Stepwise mutation of a nanobody against a Brevibacillus DUF1934 protein

The target was a DUF1934 domain-containing protein from Brevibacillus.

Target sequence: MQEVQLSLSIIQKAEGQTDKTDLQMSGKASLRNSSWFLHYKEEIEGAGEVSNIVRINPDSTQLLRQGSLQMKQIFEKGKGTDSLYSSPYGNMQMHTHTRTYKVTYQSEKPIHVFIAYQLWLSGQYVGEFEWDMKIAWD

Starting nanobody, numbered sequentially: QVQLVESGGGLVQAGGSLRLSCAASGSLSSISGMGWYRQAPGKQRDFLAVIYRSGSTNYADSVKGRFTISRDNAKNTAYLQMNSLKVEDTAVYYCAALDLDTFFPDYWGQGTQVTVSS

This is the structural model for those sequences.
Amino acid sequence: MQEVQLSLSIIQKAEGQTDKTDLQMSGKASLRNSSWFLHYKEEIEGAGEVSNIVRINPDSTQLLRQGSLQMKQIFEKGKGTDSLYSSPYGNMQMHTHTRTYKVTYQSEKPIHVFIAYQLWLSGQYVGEFEWDMKIAWD
Amino acid sequence: QVQLVESGGGLVQAGGSLRLSCAASGSLSSISGMGWYRQAPGKQRDFLAVIYRSGSTNYADSVKGRFTISRDNAKNTAYLQMNSLKVEDTAVYYCAALDLDTFFPDYWGQGTQVTVSS
């Protein structure tokens, strides 16, 4: 596995309001079965450590989270996808509609993943989101 | 950092009503919504209601029709109106703020006791 530096921006748009959070973390990357995998960890207050595995393909990305919460969110360019979200406080059905999906490669390695999507949780519309990851290779 | 301060708990007779408040402060751009949960003695903390930034709401089946979540964006405050209270509603009630990325309840208030007497 190769070390990478990750910059993640998450933007939520709802009711004419835009909110943004930025995360910086170290991660590890590997190529397996023609997909790039990123692994990074997050510390969630009260819940502890959550492992994130991102599987990057040209037209789709899968985000797997494991720890005090468990989820697999699937972003397929131009499509809706369904997944489950599990936590100690309850479960939710997730519906994701991916409007924009772009991956930029340099020397066959992903350097930027941009995803714009709409989200429903348990049938309720949450808003529009942007998941913007920049990958710096060592 | 998000800080949550709950108020409005107390003792109430069965069939009565209470309104809980949760004032949020700090890095509010990092949350996707606010929710209410409760924990009775010996039980796990259970979901009750959530309000998202979109204004959409969701409720646990056990409180649907009796509890209403709402918000005042100017005060960064969420409310839980609890009507037709039953003895089994006795619990510590917690407000939580949901992470923007994971929707996990990252931030919690201290809890407020609600006791429903017959």
């Amino acid at each position: 596995m190769q070390e990478v530096q990750l910059s993640l921006s998450i933007i939520q748009k709802a009711e004419g309001q835009t909110d943004k959070t930025d995360l910086q973390m170290s991660g590890k990357a590997s190529l397996r079965n023609s997909s790039w995998f990123l692994h990074y960890k997050e510390e969630i207050e009260g819940a502890g450590e959550v492992s994130n595995i991102v599987r990057i393909n040209p037209d789709s990305t899968q985000l797997l989270r494991q720890g005090s919460l468990q989820m697999k969110q699937i972003f397929e360019k131009g499509k809706g996808t369904d997944s489950l979200y599990s936590s100690p406080y309850g479960n939710m059905q997730m519906h994701t509609h991916t409007r924009t999906y772009k991956v930029t490669y340099q020397s066959e390695k992903p350097i930027h993943v941009f995803i714009a999507y709409q989200l429903w949780l348990s049938g309720q519309y949450v808003g529009e989101f942007e998941w913007d990851m920049k990958i710096a290779w060592d | 950092q998000v800080q949550l301060v709950e108020s409005g708990g107390g003792l109430v007779q069965a069939g009565g009503s209470l309104r809980l408040s949760c004032a949020a402060s700090g890095s509010l751009s990092s949350i996707s919504g606010m929710g209410w949960y409760r924990q009775a003695p010996g039980k796990q903390r259970d979901f009750l209601a959530v309000i998202y930034r979109s204004g959409s709401t969701n409720y646990a089946d056990s409180v649907k029709g009796r509890f209403t979540i709402s918000r005042d964006n100017a005060k960064n405050t969420a409310y839980l109106q609890m009507n037709s209270l039953k003895v089994e509603d006795t619990a510590v009630y917690y407000c939580a703020a949901l992470d923007l990325d994971t929707f996990f309840p990252d931030y919690w208030g201290q809890g407020t006791q609600v006791t429903v007497s017959s």

All structures and binding effects described here were computed rather than measured.

The first step introduced p.Arg53Pro + p.Tyr107Phe into the nanobody. Arg53, in CDR2, had touched target Gln12 and formed a salt bridge with target Asp19, while Tyr107, in CDR3, had rested on target Glu45. Predicted affinity fell sharply, and no reliable complex emerged. Losing the salt bridge was a plausible cause, although the mutations were not separated.

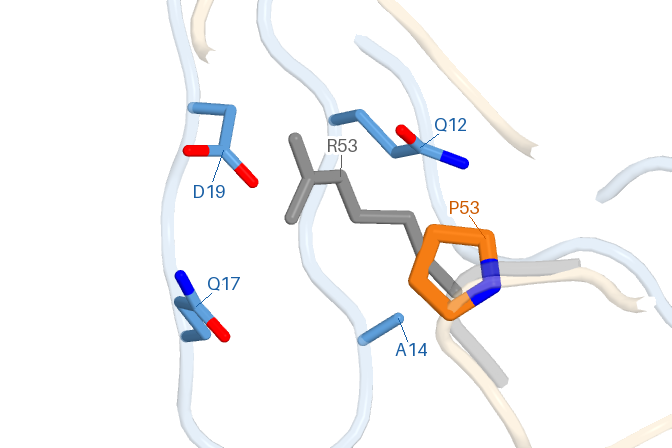
p.Arg53Pro overlaid on the parent pose near target Gln12 and Asp19, with the old side chain gray, the new one orange and target residues blue. Only one of the repeated predictions is pictured each time, with dashes for its possible hydrogen bonds; a bond that most other predictions lack is treated as absent in the text.

Step 2, p.Arg53Phe, changed only the arginine that met target Gln12 and Asp19. The variant was predicted to bind far more weakly than the parent sequence. It could not be placed with confidence, suggesting that aromatic bulk was no substitute for a positive charge beside the aspartate.

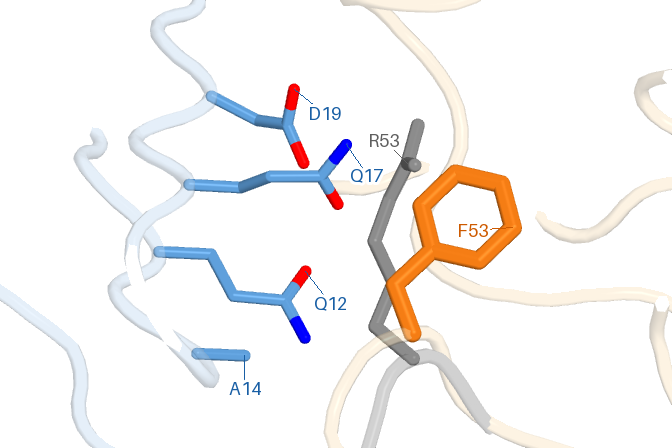
p.Arg53Phe with target Gln12, Ala14, Gln17 and Asp19.

Step 3 altered CDR3 with p.Leu100Lys + p.Asp101Tyr. Leu100 had contacted target Ile10, Gln12 and Thr21; Asp101 had touched target Ile10 and paired with Arg65, close to the like-charged Glu42. A large predicted loss followed, with no dependable binding geometry. Putting a charge against isoleucine, removing the salt bridge, or both could have been responsible.

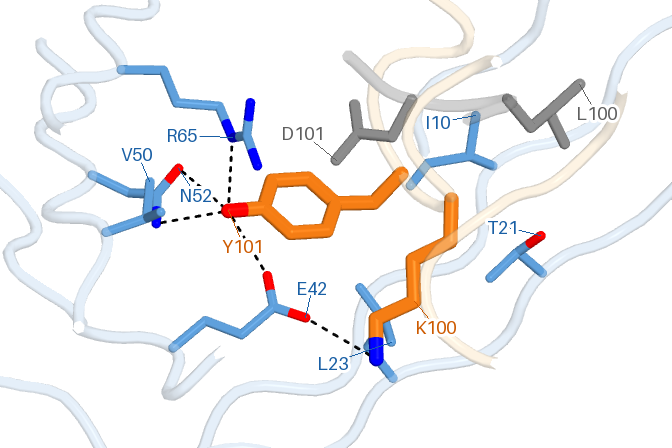
p.Leu100Lys + p.Asp101Tyr with target Ile10, Thr21, Glu42 and Arg65.

In step 4, p.Phe104Arg replaced a CDR3 ring lodged among target Ile44, Ala47, Ser68, Leu69, Ser87 and Tyr89. Predicted affinity dropped steeply. The new contacts were uncertain, but this largely nonpolar site probably offered little compensation for stripping water from arginine.

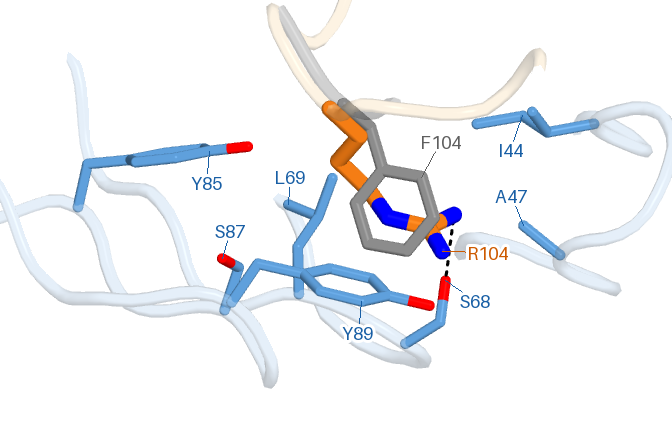
p.Phe104Arg among target Ile44, Ala47, Leu69 and Tyr89.

Step 5, p.Arg53Asn, exchanged the partner of target Gln12 and Asp19 for a short amide. The predicted loss was large, and the binding mode was unresolved. Asparagine can form hydrogen bonds but, like proline and phenylalanine, lacks the long, positively charged side chain that this site appeared to favor.

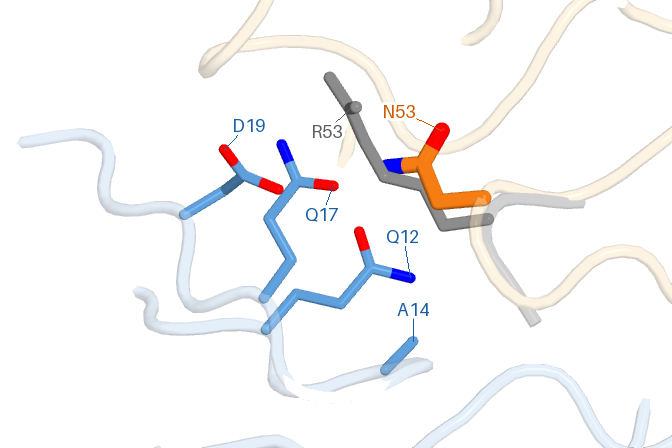
p.Arg53Asn overlaid on the parent pose beside target Gln12 and Asp19.

Step 6 applied p.Tyr107Asp to the residue lying against target Glu45. This variant was predicted to bind more tightly and became the parent sequence. Asp107 sat near the similarly charged Glu45, and nanobody Thr102 lost its contact with target Arg65. Neither change explained the gain.

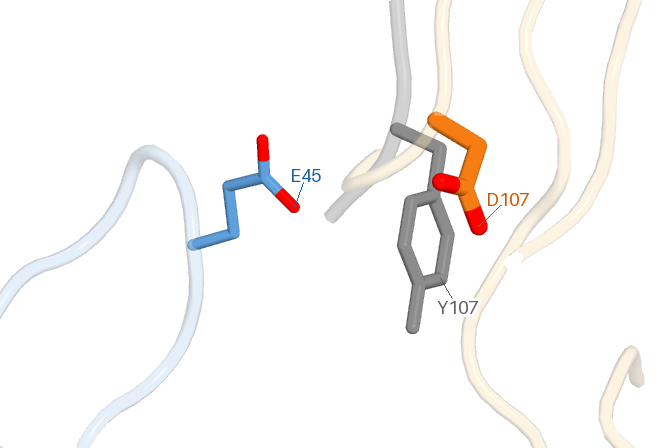
p.Tyr107Asp beside target Glu45.

Step 7 combined p.Leu100Arg + p.Thr102Asn. In the new parent, Leu100 lay across target Ile10, Gln12, Asp19, Lys20 and Thr21, while Thr102 touched target Leu69 and made a backbone hydrogen bond to Tyr85. Binding was predicted to be much weaker, and no trustworthy arrangement was found. Both replacements were more polar, and either may have disrupted nonpolar packing.

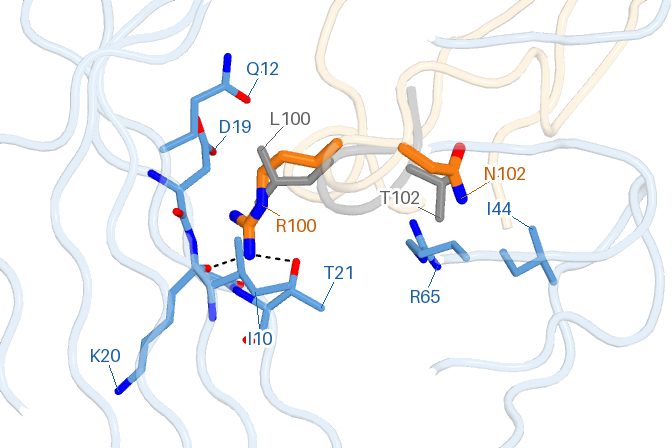
p.Leu100Arg + p.Thr102Asn with target Ile10, Gln12, Thr21, Ile44 and Arg65.

In step 8, p.Asp106Gln neutralized a CDR3 residue that only grazed target Ile44 and Glu45. Predicted affinity was essentially unchanged, so the parent sequence was retained. Gln106 leaned on Glu45, nanobody Ser54 gained a hydrogen bond to the target Val126 backbone, and nanobody Thr102 again touched target Arg65. The added contacts evidently brought no net benefit.

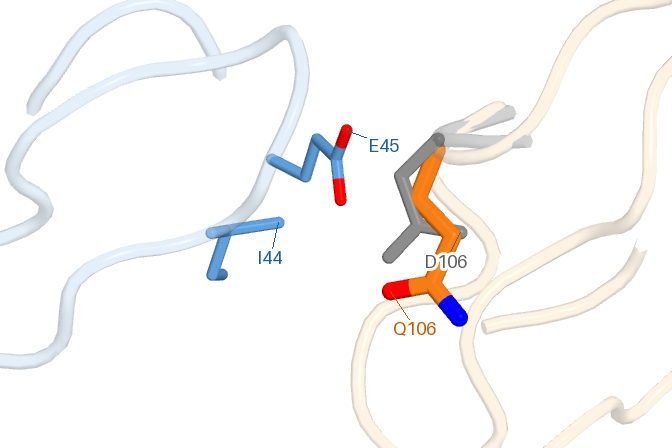
p.Asp106Gln with target Ile44 and Glu45.

Step 9 introduced p.Tyr52Val + p.Ser56Ile into CDR2. Tyr52 had covered target Leu121 and Val126; Ser56 had touched target Gln124 and hydrogen-bonded to the backbone of Tyr125. The result was a large predicted loss, without a credible complex. Valine has less reach than tyrosine and isoleucine lacks serine's hydroxyl, so both packing and hydrogen bonding may have suffered.

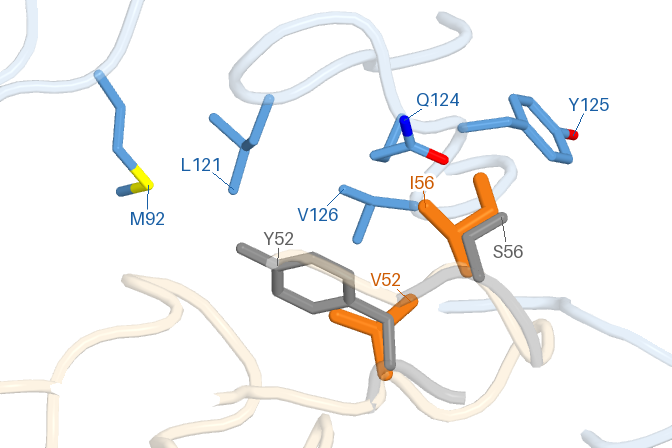
p.Tyr52Val + p.Ser56Ile overlaid on the parent pose near target Leu121, Gln124, Tyr125 and Val126.

Step 10, p.Phe104Tyr, added a hydroxyl to the ring contacting target Ile44, Gly46, Ala47, Leu69, Ser87 and Tyr89. Predicted binding stayed about level, and the mutation was not kept. Tyr104 preserved all these contacts except Gly46. Set beside the arginine result, this suggested that the site accepted an uncharged aromatic ring but had little use for the hydroxyl.

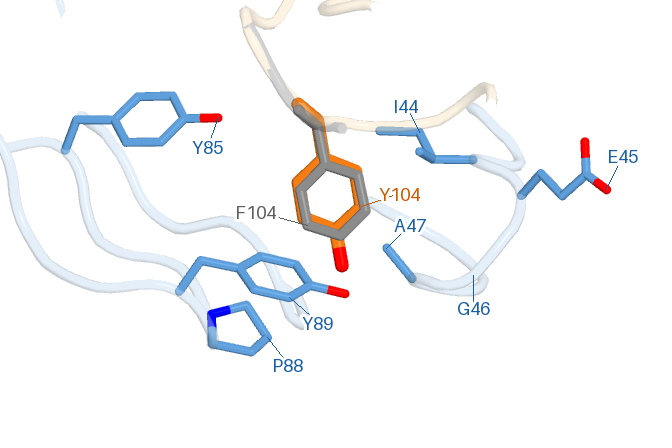
p.Phe104Tyr with target Ile44, Gly46, Ala47 and Tyr89.

Step 11 paired p.Asn58Asp + p.Leu100Phe. Asn58, in CDR2, had only brushed target Ser122 and Gln124, whereas Leu100 had spanned the target strands carrying Ile10 and Thr21. Predicted affinity rose, and both mutations entered the parent sequence. Asp58 settled against Gln124. Phe100 kept leucine's contacts, added target Ile11 and formed a backbone hydrogen bond to target Gln12. Elsewhere, nanobody Arg53, Asp99 and Phe103 gained packing against target Asp19, Ile44 and Val126, respectively. The broader ring may have seated CDR3 better, but neither mutation could be credited alone.

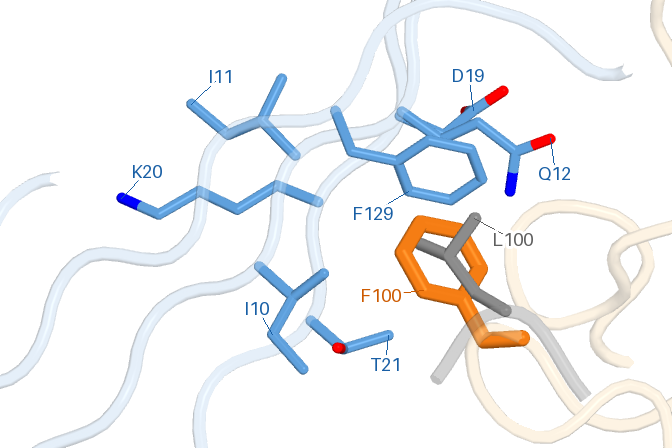
p.Leu100Phe with target Ile10, Ile11, Gln12, Asp19, Lys20 and Thr21.

Step 12 comprised p.Asp101Glu + p.Pro105Leu. Asp101 had engaged target Ile10 and Arg65, and Pro105 had rested on target Tyr89. The variant was predicted to bind far more weakly. Glu101 kept the salt bridge but lay near target Glu42, Leu105 made no stable contact, and nanobody Phe100 lost its Ile11 contact and Gln12 hydrogen bond on the target. Nanobody Ser29 and Ile31 bonded to Gln12 instead. A longer acid or the loss of proline's rigidity may have shifted CDR3.

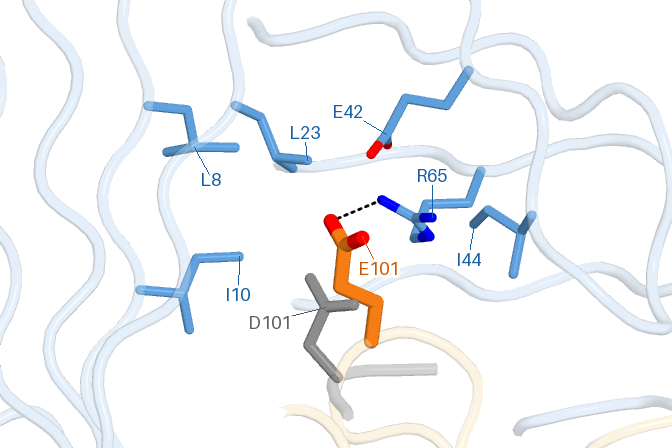
p.Asp101Glu with target Ile10, Glu42 and Arg65.

Step 13 repeated p.Asp106Gln, with Asp106 now lying against target Glu45. This time there was a predicted gain, and the mutation was carried forward. Gln106 maintained that contact, and nanobody Phe104 additionally reached target Pro88. Removing a negative charge may have mattered more once the residue pressed against the glutamate, which would account for the difference from step 8.

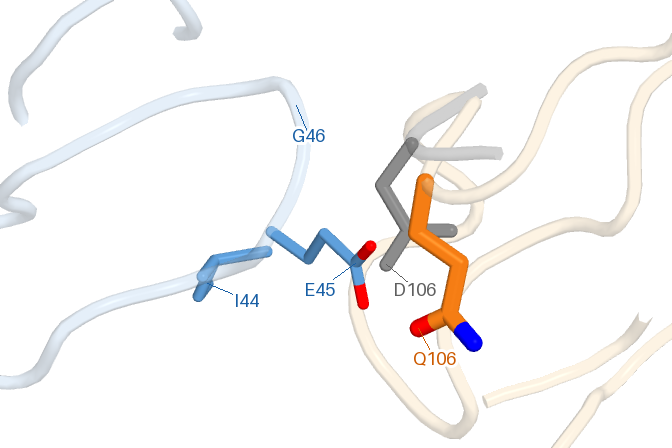
p.Asp106Gln with target Ile44, Glu45 and Gly46.

In step 14, p.Tyr52Gly removed the side chain covering target Leu121 and Val126. Predicted affinity fell greatly, and the nanobody's position became uncertain. This single mutation supported a need for substantial packing on that hydrophobic patch, although glycine's flexibility may also have contributed.

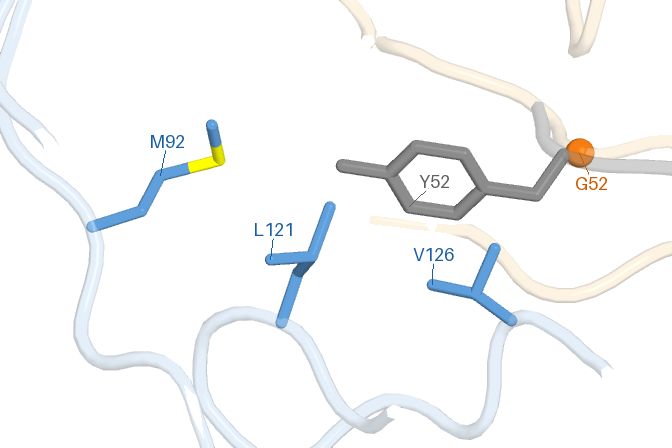
p.Tyr52Gly overlaid on the parent pose near target Met92, Leu121 and Val126.

Step 15, p.Asp58Ile, replaced the acid adjoining target Gln124. The variant was predicted to bind more weakly, even though Ile58 touched both Gln124 and target Leu121. The contacts did not explain the loss; a polar side chain may simply have suited the neighboring glutamine better.

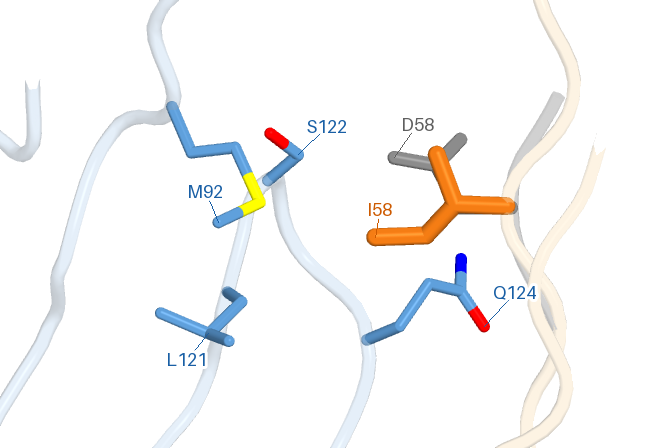
p.Asp58Ile with target Leu121, Ser122 and Gln124.

Step 16 introduced p.Phe103Arg where the CDR3 ring had nestled against target Leu119, Leu121, Val126 and Phe129. The predicted loss was large. No reliable structure was obtained, consistent with the cost of placing a charge in a hydrophobic cluster.

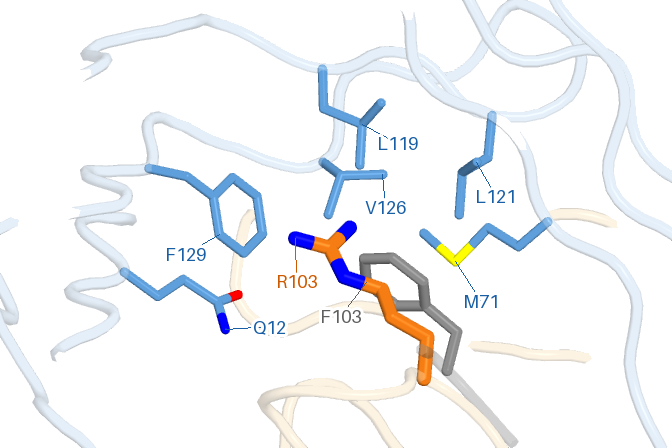
p.Phe103Arg overlaid on the parent pose among target Leu119, Leu121, Val126 and Phe129.

In step 17, p.Phe100Ser replaced the ring spanning target Ile10 to Gln12 and Asp19 to Thr21. Much weaker binding was predicted. Ser100 only skimmed the surface and lacked the backbone hydrogen bond to Gln12. Nanobody Asp99 and Thr102 also lost contact with target Ile44, suggesting that bulk at position 100 helped position the surrounding loop.

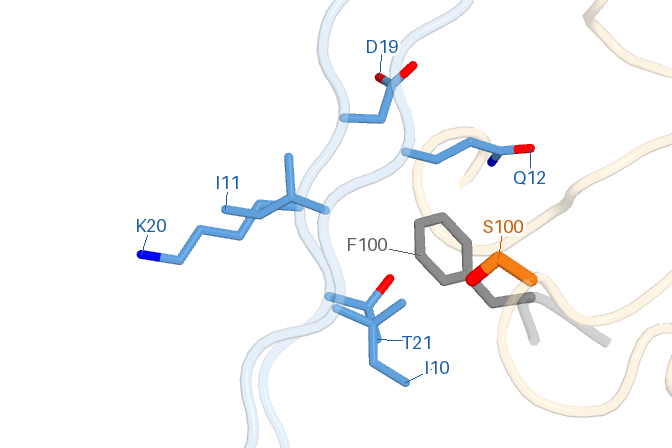
p.Phe100Ser with target Ile10, Gln12, Asp19 and Thr21.

Step 18, p.Phe100Tyr, added a hydroxyl to the same ring across those target strands. Predicted affinity fell, though less than with serine. Tyr100 retained only target Ile10 and Thr21 and lost the hydrogen bond to Gln12. The hydroxyl probably prevented the ring from seating as phenylalanine had.

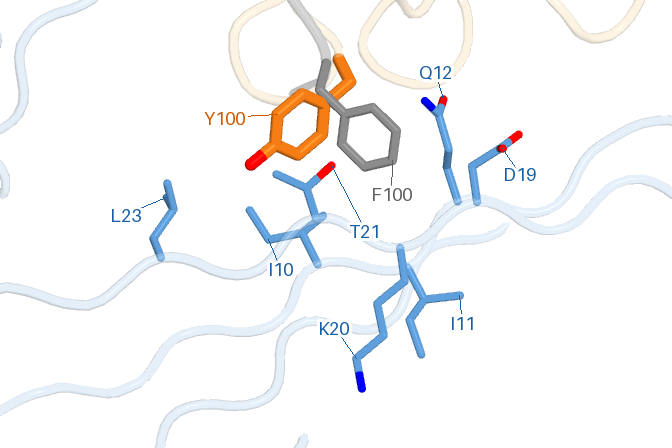
p.Phe100Tyr with target Ile10, Gln12, Thr21 and Leu23.

The best design was the parent sequence established in step 13, carrying p.Asn58Asp + p.Leu100Phe + p.Asp106Gln + p.Tyr107Asp. It was predicted to bind far more tightly than the starting nanobody, with a confidently modelled interface.

Final sequence: QVQLVESGGGLVQAGGSLRLSCAASGSLSSISGMGWYRQAPGKQRDFLAVIYRSGSTDYADSVKGRFTISRDNAKNTAYLQMNSLKVEDTAVYYCAALDFDTFFPQDWGQGTQVTVSS

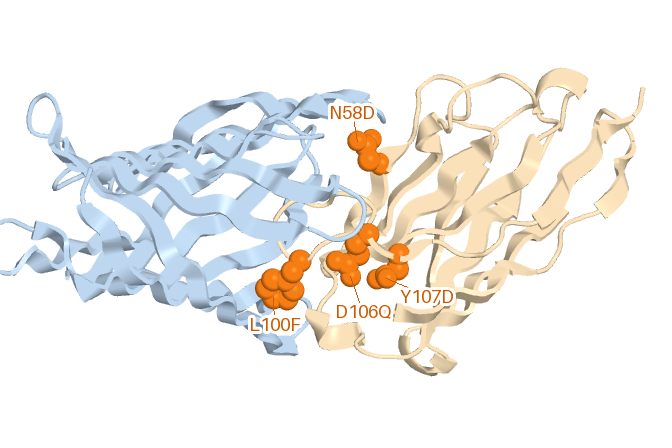
The whole final complex, with the target pale blue, the nanobody pale orange and side chains differing from the start as orange spheres.

Overall, the predictions favored uncharged aromatic anchors in CDR3: Phe100 across the target strands bearing Ile10 and Thr21, Phe103 against target Leu119, Leu121, Val126 and Phe129, and phenylalanine or tyrosine at position 104 near target Leu69 and Tyr89. In CDR2 they favored Tyr52 over the hydrophobic patch, Arg53 paired with target Asp19, and aspartate over isoleucine at position 58. Near target Glu45, neutral nanobody Gln106 helped only in the later background, and Asp107 helped for reasons the contacts left unclear. The predictions disfavored charging the anchors, shrinking positions 52 or 100, adding a hydroxyl to Phe100 and replacing Arg53. They also supported keeping nanobody Ser56, Asp101, Thr102 and Pro105, although these were changed only in paired mutations.